A tyrosine on one helix of the target, a bacterial alpha/beta fold hydrolase, offers both an aromatic face and a hydroxyl group to a binder. Beside it lie a largely hydrophobic surface and a β-strand with backbone groups available for pairing.

Target sequence: LKGVAVYMYYVYVNDINIAVYDLNPSAKKTVLFIHGWPLGHKIFEYQTNILPKLGYRTVSIDLRGFGKSDATSGGYTYSQLADDIYKVVHAIGLKDFTLVGFSMGGAIVLKYMSLFNGYGVSKLVLAAAAA

Starting sequence of the 83-residue minibinder: MRVIVQGRAGEPPTVVEADTVDEALDRVRDVLSEWLDPDEVADNLDIIRAALEQGMEVALVVDPSGDDDLDDILLSFFDDDDD

Predicted complex (target, then binder):
């Protein structure tokens, strides 16, 4: 297989830059990965190494305060984290995607469902986030 | 509508397909009861109900200790959609 196009870029939302890791962006099937505490986007590196080669677009982010994303002195509520995700989804035009939440990322994803009625989401995956 | 439950690494997932949310949740309750206490089952059913009512398909991975479990679940979703 040929190498997969890799796009790492920043999206400015809510007065901060969020690091986005966007692999195989021309693929029609999109998965958005939301990490948990205290990790970053690299928790999904097994998936992001394999799935793009199988024809999936994988998008992962570093939440505010993690990895290469900007940190703030406060505002680390689930609502704020979900709002960051919502605005990133809009900014890069994600539609009809699978949303994956791992651990605390699952709680953030559930807040996204509550606040934004699952905007753009067709499939939900909760890993290790079950109560 | 569809709910997929992966209980443990190395075991096949359970696929629940149903015509109504209530039917799906009844079957999912039986599946989750194998792995979870009644309070935990109720909490997960509340989450699954909310997602199904928004028109989504749902997967729950209870013990994702295997690297492949998440990939298998995702491929199951996409395989049904594409093929």
């Amino acid at each position: 297989l040929k190498g997969v196009a890799v796009y790492m870029y920043y999206v400015y939302v809510n007065d901060i830059n969020i690091a986005v890791y966007d692999l195989n962006p021309s693929a029609k099937k999109t998965v958005l990965f939301i990490h948990g505490w205290p990790l970053g986007h690299k928790i999904f590196e097994y998936q992001t190494n394999i799935l793009p080669k199988l024809g999936y677009r994988t998008v992962s982010i570093d939440l505010r305060g993690f990895g290469k994303s900007d940190a703030t002195s406060g505002g680390y509520t689930y609502s704020q984290l979900a709002d960051d995700i919502y605005k990133v989804v809009h900014a890069i035009g994600l539609k009809d995607f699978t949303l994956v939440g791992f651990s605390m990322g699952g709680a953030i994803v559930l807040k996204y469902m509550s606040l934004f009625n699952g905007y753009g989401v067709s499939k939900l995956v909760l890993a290790a986030a079950a109560a | 509508m569809r709910v997929i439950v992966q209980g443990r690494a190395g075991e096949p997932p359970t696929v629940v397909e149903a015509d109504t949310v209530d039917e799906a949740l009844d079957r999912v309750r039986d599946v989750l009861s194998e792995w979870l206490d009644p309070d935990e089952v109720a909490d997960n059913l509340d989450i699954i109900r909310a997602a199904l009512e928004q028109g989504m398909e749902v997967a729950l991975v209870v013990d994702p200790s295997g690297d492949d479990d998440l990939d298998d679940i995702l491929l199951s979703f996409f395989d049904d959609d594409d093929d």

Initially, binder strand 3 pairs with the target strand around L124 and L126, while binder helix 3 runs from that tyrosine, Y46, toward target K29 and Y56. All structures here are models, and their implications for binding are computed estimates that no experiment has checked. Each variant carries substitutions in the binder and is compared with the parent sequence, the most favorable design up to that point.

## Variant 1

What do L70->F in helix 3 and D81->L in the final loop do?

The pair is predicted to weaken binding. Binder L70 lies against target F44, Q47 and V100, whereas phenylalanine turns to F102, A127 and A128, and binder L74 loses target F33. Leucine at 81 cannot keep the aspartate's salt bridge to target K123. Either disrupted packing or the lost charge could be responsible.

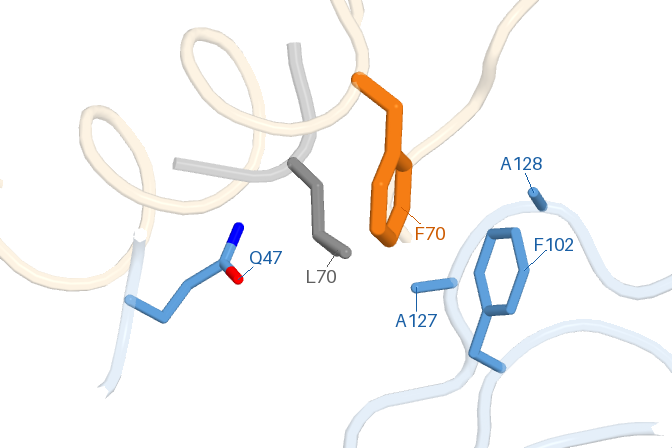
L70->F near target Q47, F102, A127 and A128, with the old binder laid onto the new pose (old side chain gray, new orange, target blue). In every panel, a dashed line is a polar contact in that particular model; a bond that most other predictions lack is treated as absent in the text.

## Variant 2

How does the binder respond to N44->G and Q54->H in helix 2, E57->L in strand 3 and F77->Y in helix 3?

The predicted effect is negative. Leucine at 57 preserves the backbone hydrogen bonds to target S122 and L124, and histidine at 54 still meets target N117. However, tyrosine at 77 gives up target K123 and V125, glycine loses a faint contact with target A131, and the binder shifts. The loss at 77 is a plausible cause, though it is not isolated.

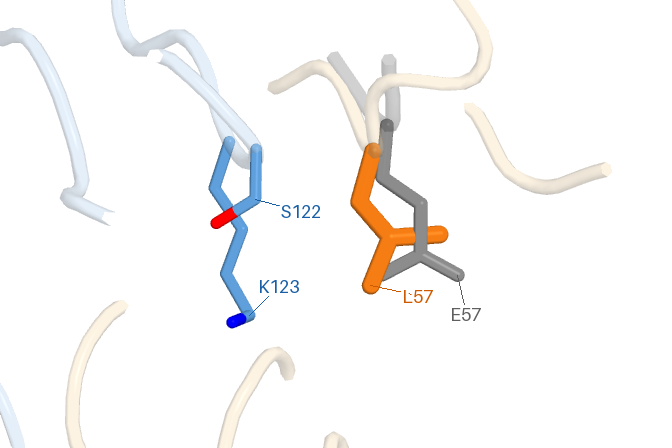
E57->L beside target S122 and K123.

## Variant 3

What follows from combining I4->V, D37->S, E57->D and D71->L?

The combination is predicted to be beneficial and becomes the parent sequence. Binder positions 4 and 37 have no persistent target contact, and aspartate at 57 keeps the strand pairing while releasing target K123. In helix 3, D71 lies against target Y46 and Q47, but leucine reaches Y46, I50 and L51. Replacing a carboxylate with hydrocarbon beside these nonpolar residues is the likeliest explanation, although all four substitutions arrive together.

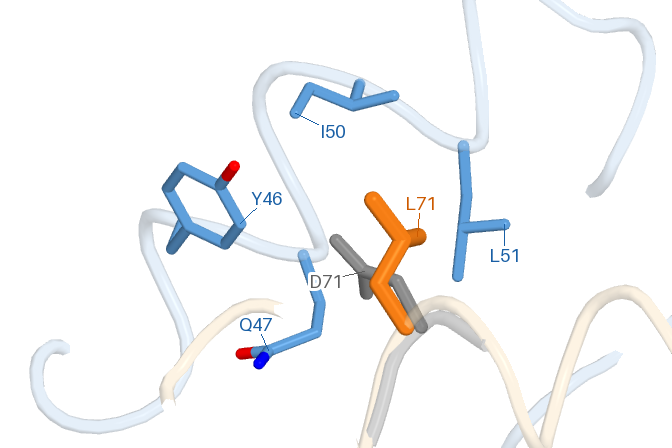
D71->L among target Y46, Q47, I50 and L51.

## Variant 4

What happens with A59->L, L70->R, L71->H and D82->W?

The predicted effect is strongly negative, and the complex cannot be modeled reliably. In the parent sequence, binder A59 sits within the paired strand against target V125, where leucine may be too large. Arginine and histidine also put polar groups into the hydrophobic face of helix 3. Binder D82 only grazes target K29, so it has less to lose.

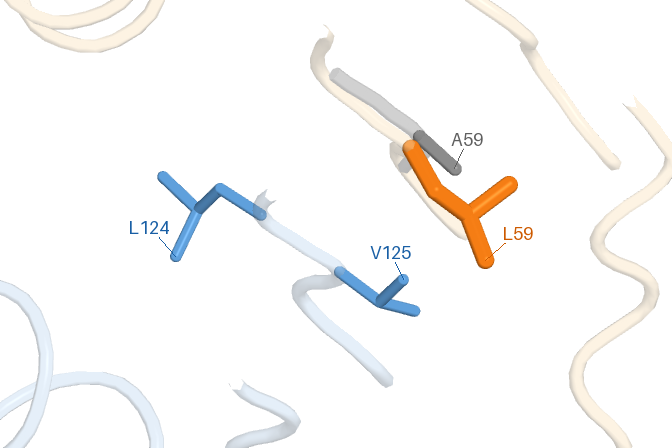
A59->L near target L124 and V125, with the variant laid onto the earlier pose.

## Variant 5

How do Q54->N, A59->K, L70->Q and L74->Q affect the complex?

They are predicted to weaken binding greatly, leaving no dependable arrangement to inspect. Binder L70 and L74 normally cover target V100 and F33, respectively, and glutamines would offer these residues a poorer nonpolar match. Lysine at 59 would add both length and charge beside target V125.

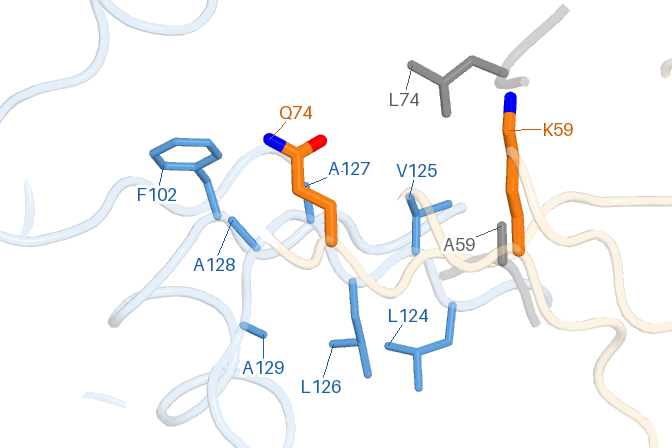
L74->Q and A59->K, laid onto the earlier pose, with target F102 and L124 through A129.

## Variant 6

What is the result of I47->V in helix 2 with D68->N, L71->S and F78->W in helix 3?

This set is predicted to be deleterious. Valine retains target L110 but loses A131, and asparagine keeps the hydrogen bond to target Y46. Tryptophan preserves the ring contacts with target K29, V31 and Y56 and adds T98, though the backbone hydrogen bond to K29 disappears. Serine at 71 no longer reaches target I50 or L51, which may be the main cost.

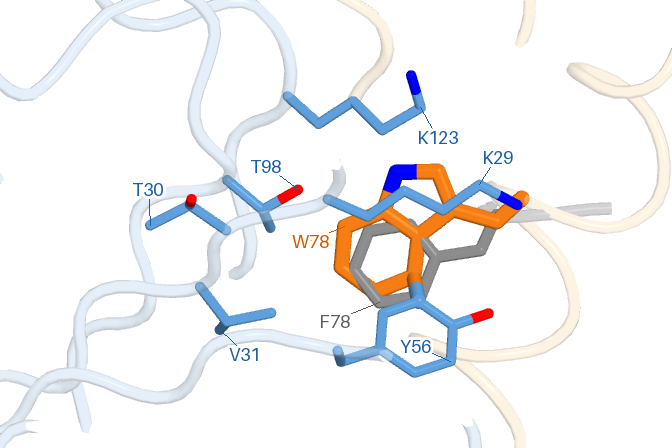
F78->W with target K29, T30, V31, Y56, T98 and K123.

## Variant 7

What comes of L75->I and F78->L, both in helix 3?

Binding is predicted to be much weaker, and the binder's placement becomes uncertain. Binder L75 normally fits against target L51, L54 and Y56, with F78 next to K29, V31 and Y56. Both replacements remain hydrophobic, so shape probably matters: isoleucine branches closer to the backbone, and leucine lacks a broad, flat ring.

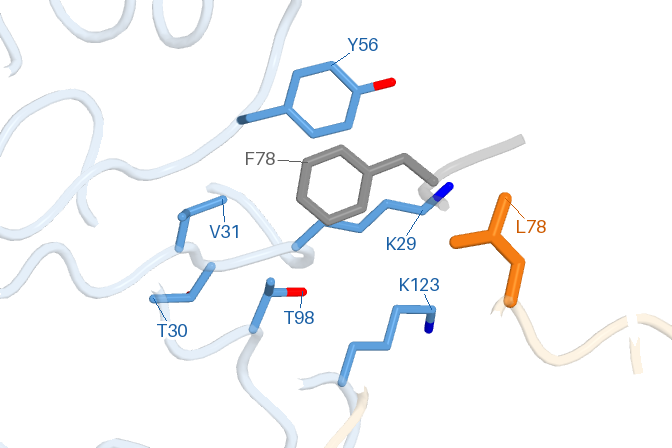
F78->L, laid onto the earlier pose, with target K29, T30, V31, Y56, T98 and K123.

## Variant 8

How does helix 3 fare with D67->Q and L74->E?

The predicted effect is negative. Glutamine stays against target Y46 but trades a hydrogen bond with target Q47 for one to the backbone of I43. Glutamate still touches target F33, bringing charge into nonpolar surroundings, while binder L75 loses target L51 and L54. The cost of burying a carboxylate could explain the result.

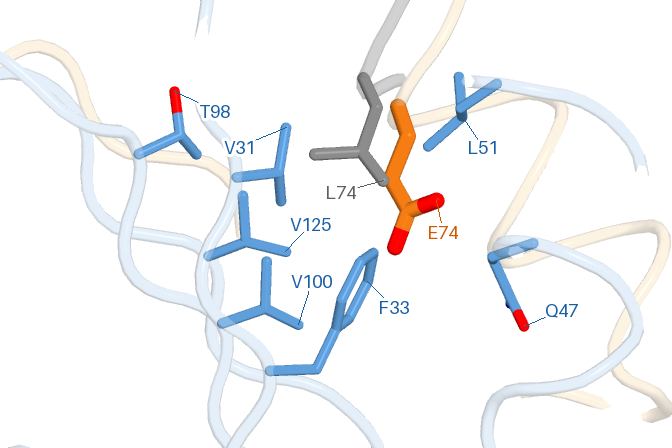
L74->E amid target V31, F33, Q47, L51, T98, V100 and V125.

## Variant 9

What do D30->A in helix 1 and D79->A in the final loop change?

The pair is predicted to be neutral, and the parent sequence is retained. Neither position holds a lasting target contact before or after substitution, so these charges appear dispensable for the modeled interface.

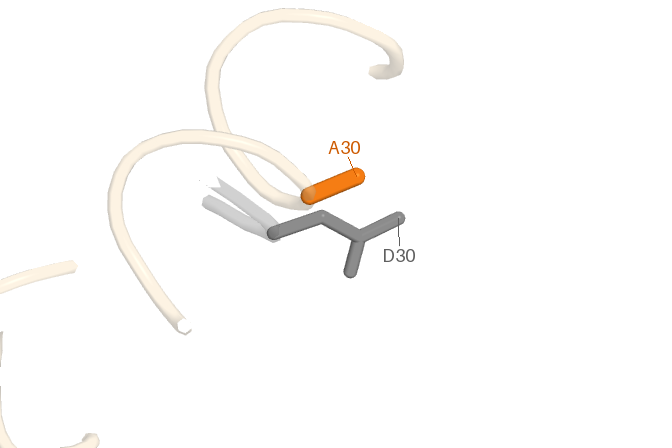
D30->A, with no target residue near enough to show.

## Variant 10

What is the effect of Q54->E, A59->L, V61->A and F78->R together?

They are predicted to be highly deleterious, and no trustworthy complex emerges. Binder V61 normally hydrogen-bonds through its backbone to target L126 and A128 and rests against A127. Alanine offers less surface there and favors strands less. Position 59 is enlarged again, and arginine replaces the ring beside target K29, possibly repelling the lysine. Their shares cannot be separated.

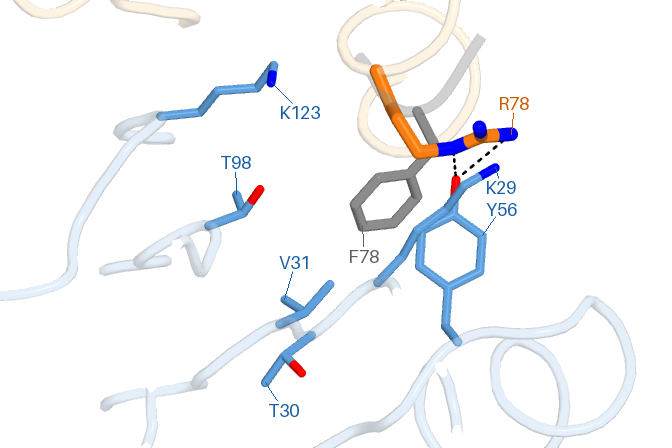
F78->R with target K29, T30, V31, Y56, T98 and K123.

## Variant 11

How does strand 3 respond to V58->I and A59->I?

The pair is predicted to weaken binding sharply, with no reliable docking. Binder V58 only brushes target L124, whereas A59 hydrogen-bonds to the backbones of target L124 and L126. Isoleucine generally suits strands, so crowding is the more likely problem, particularly at 59, which grows the most.

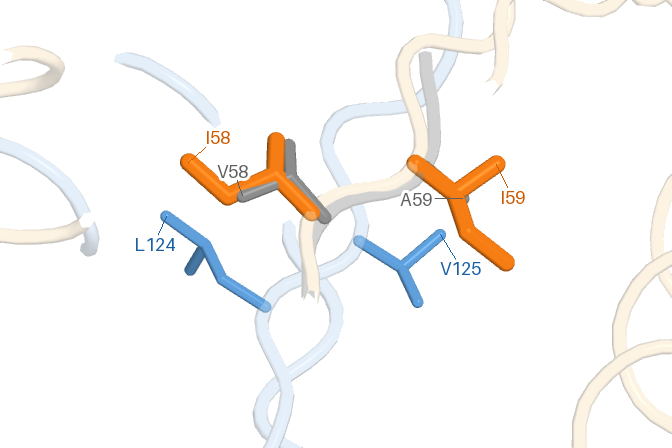
A59->I and V58->I beside target L124 and V125.

## Variant 12

What happens when I47->V accompanies D57->V?

The predicted effect is neutral, so neither is carried forward. Valine at 47 keeps target L110 while losing A131, and valine at 57 maintains the backbone bonds to target S122 and L124. Position 57 seems to contribute mainly through its main chain. The result also makes I47->V a less likely culprit in variant 6.

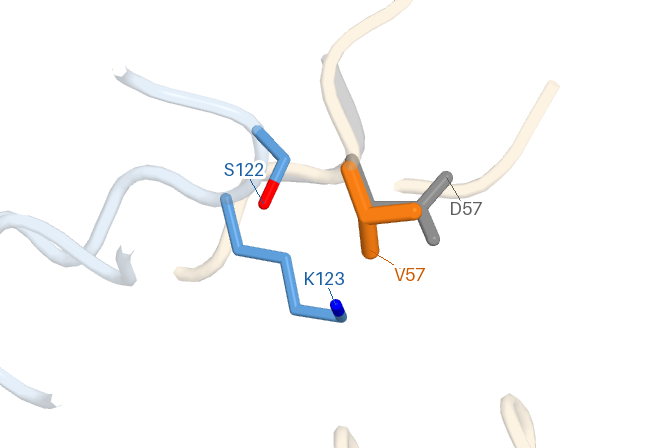
D57->V next to target S122 and K123.

## Variant 13

What do the aromatic substitutions N44->F, A59->W, L70->Y and L74->Y produce?

Their predicted effect is severely negative, and the model gives no credible binding position. Binder N44 is only loosely near target A131, but A59, L70 and L74 face target V125, V100 and F33, respectively. Large rings at all three positions probably overfill this part of the interface.

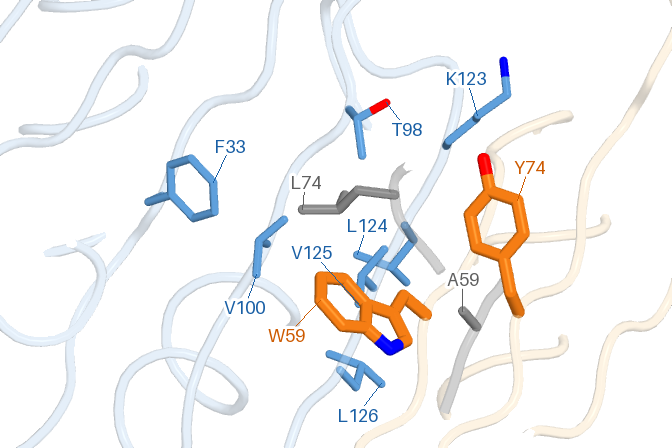
A59->W and L74->Y, laid onto the earlier pose, with target F33, T98, V100 and K123 through L126.

## Variant 14

How do A51->V in helix 2 and L71->G in helix 3 compare with the parent sequence?

They are predicted to be markedly deleterious. Valine makes firmer contact with target L124, but glycine abandons target Y46, I50 and L51. The binder moves, and its Q54, L60 and L75 lose target N117, L126 and L54, respectively. Glycine probably removes an anchor and loosens the helix, although valine may also contribute to the displacement.

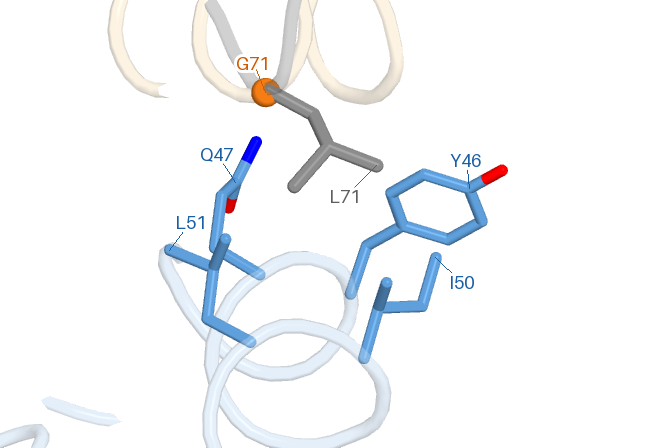
L71->G near target Y46, Q47, I50 and L51.

## Variant 15

What results from A51->F, A59->V, L70->D and F77->L?

These substitutions are predicted to weaken binding, and the binder docks differently. Phenylalanine at 51 now touches target F33, F44, Q47, V100 and A127, taking over the area served by binder L70. Positions 70 and 77 disengage, and valine at 59 keeps its backbone bond to target L126 but not L124. The ring's new contacts apparently fail to make up for these losses.

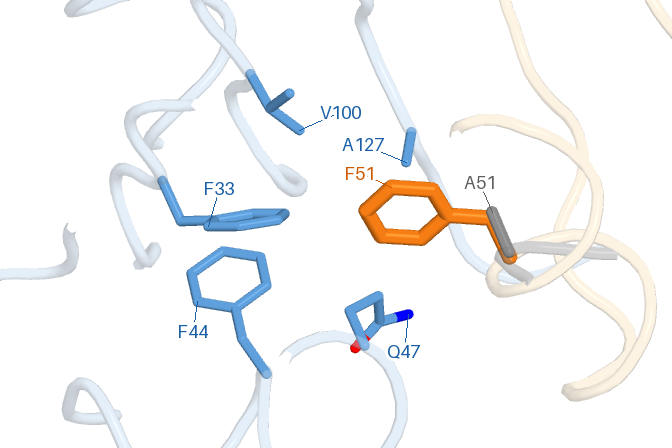
A51->F with target F33, F44, Q47, V100 and A127, the old binder laid onto the new pose.

## Variant 16

What follows from M56->E, L74->F, L75->I and F77->H?

Binding is predicted to weaken substantially, and the model cannot place the binder with confidence. Binder M56, in the loop before strand 3, normally nestles among target M113, G118, V121 and S122, a setting likely to disfavor glutamate. The other substitutions reshape the face of helix 3 that meets target F33, L51 and V125. L75->I also occurs in variant 7, which casts suspicion on it without isolating it.

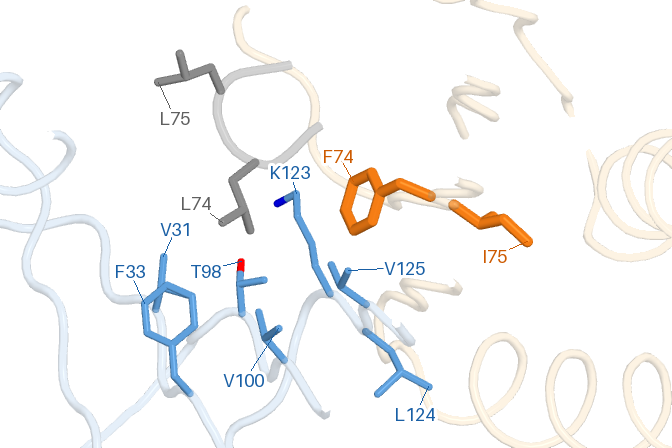
L74->F and L75->I, laid onto the earlier pose, with target V31, F33, T98, V100 and K123 through V125.

## Variant 17

What do L60->I in strand 3 and F78->Y in helix 3 do?

The pair is predicted to strengthen binding, and both substitutions enter the parent sequence. Isoleucine keeps the contact with target L126. Tyrosine remains against target K29 and Y56, exchanges V31 for K123, and forms hydrogen bonds to T98 and the backbone of T30 in place of the backbone bond to K29. A hydroxyl that finds partners while the ring stays in place plausibly explains the gain, though isoleucine's preference for strands may help too.

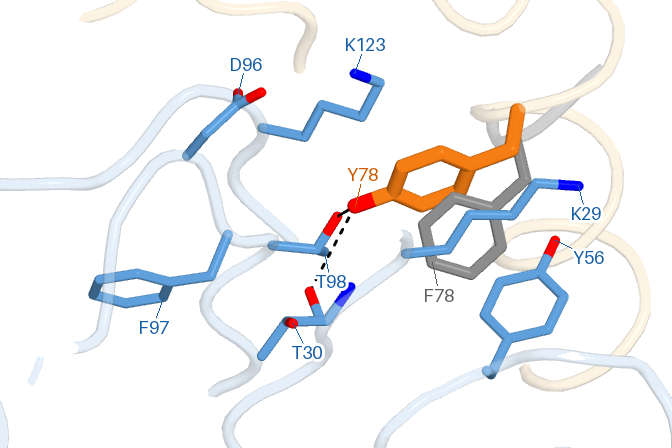
F78->Y with target K29, T30, Y56, D96, F97, T98 and K123.

## Variant 18

How does the design fare with V61->D in strand 3 and D68->E in helix 3?

The predicted effect is negative. Aspartate preserves the backbone bonds to target L126 and A128 but sets a charge against A127. Glutamate still touches target Y46 yet loses the hydrogen bond, perhaps because it is longer. Binder L75 also lets go of target L51 and L54. Intact strand pairing does not appear sufficient when the side chains fit less well.

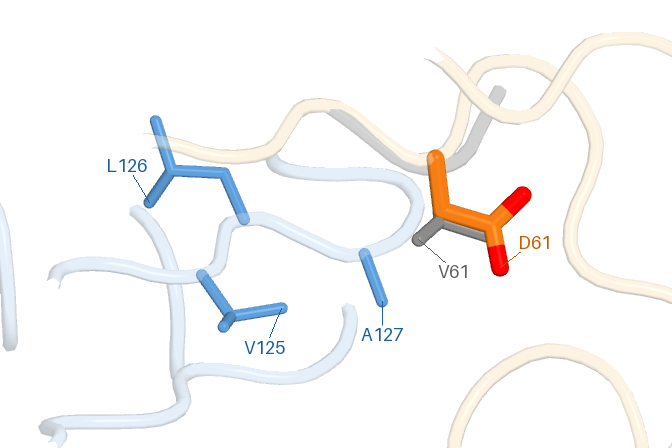
V61->D beside target V125, L126 and A127.

## The final design

Variant 17 is the best overall and is predicted to bind far better than the starting design, with a confidently modeled interface. It carries I4->V, D37->S, E57->D, L60->I, D71->L and F78->Y.

Final sequence: MRVVVQGRAGEPPTVVEADTVDEALDRVRDVLSEWLSPDEVADNLDIIRAALEQGMDVAIVVDPSGDDDLLDILLSFYDDDDD

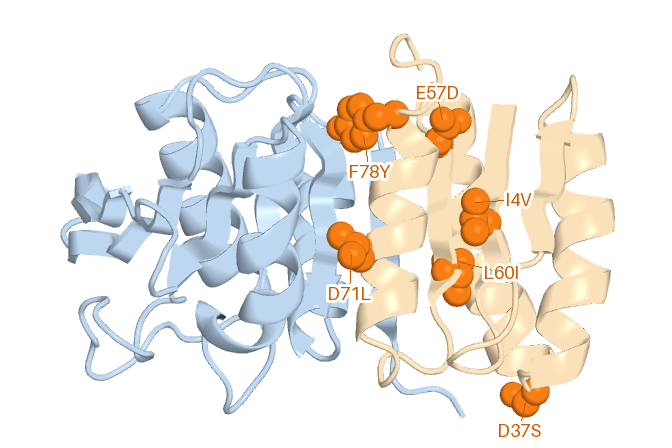
The final complex, with the target pale blue, the binder pale orange and side chains that differ from the start as orange spheres.

## What the predictions favor

The predictions favor a binder strand whose positions 57, 59 and 61 pair with the target backbone from S122 to A128. Position 57 accepts different side chains, while the favored designs have a small alanine at 59 and nonpolar residues at 60 and 61. Binder M56 and I47 add hydrophobic contact around target M113 and L110.

In helix 3, leucines at 70, 71, 74 and 75 suit the surface formed by target V31, F33, I50, L51, L54 and V100. At one end, binder D68 hydrogen-bonds to target Y46. At the other, binder F77 covers target V125, and tyrosine at 78 combines a ring with hydrogen bonds to target T30 and T98.

The changes to avoid are enlarging position 59, putting charge at 61, replacing the helix leucines with polar, tiny, β-branched or aromatic residues, and removing the ring at 78. Because every variant combines substitutions, these preferences are inferred from patterns across the designs.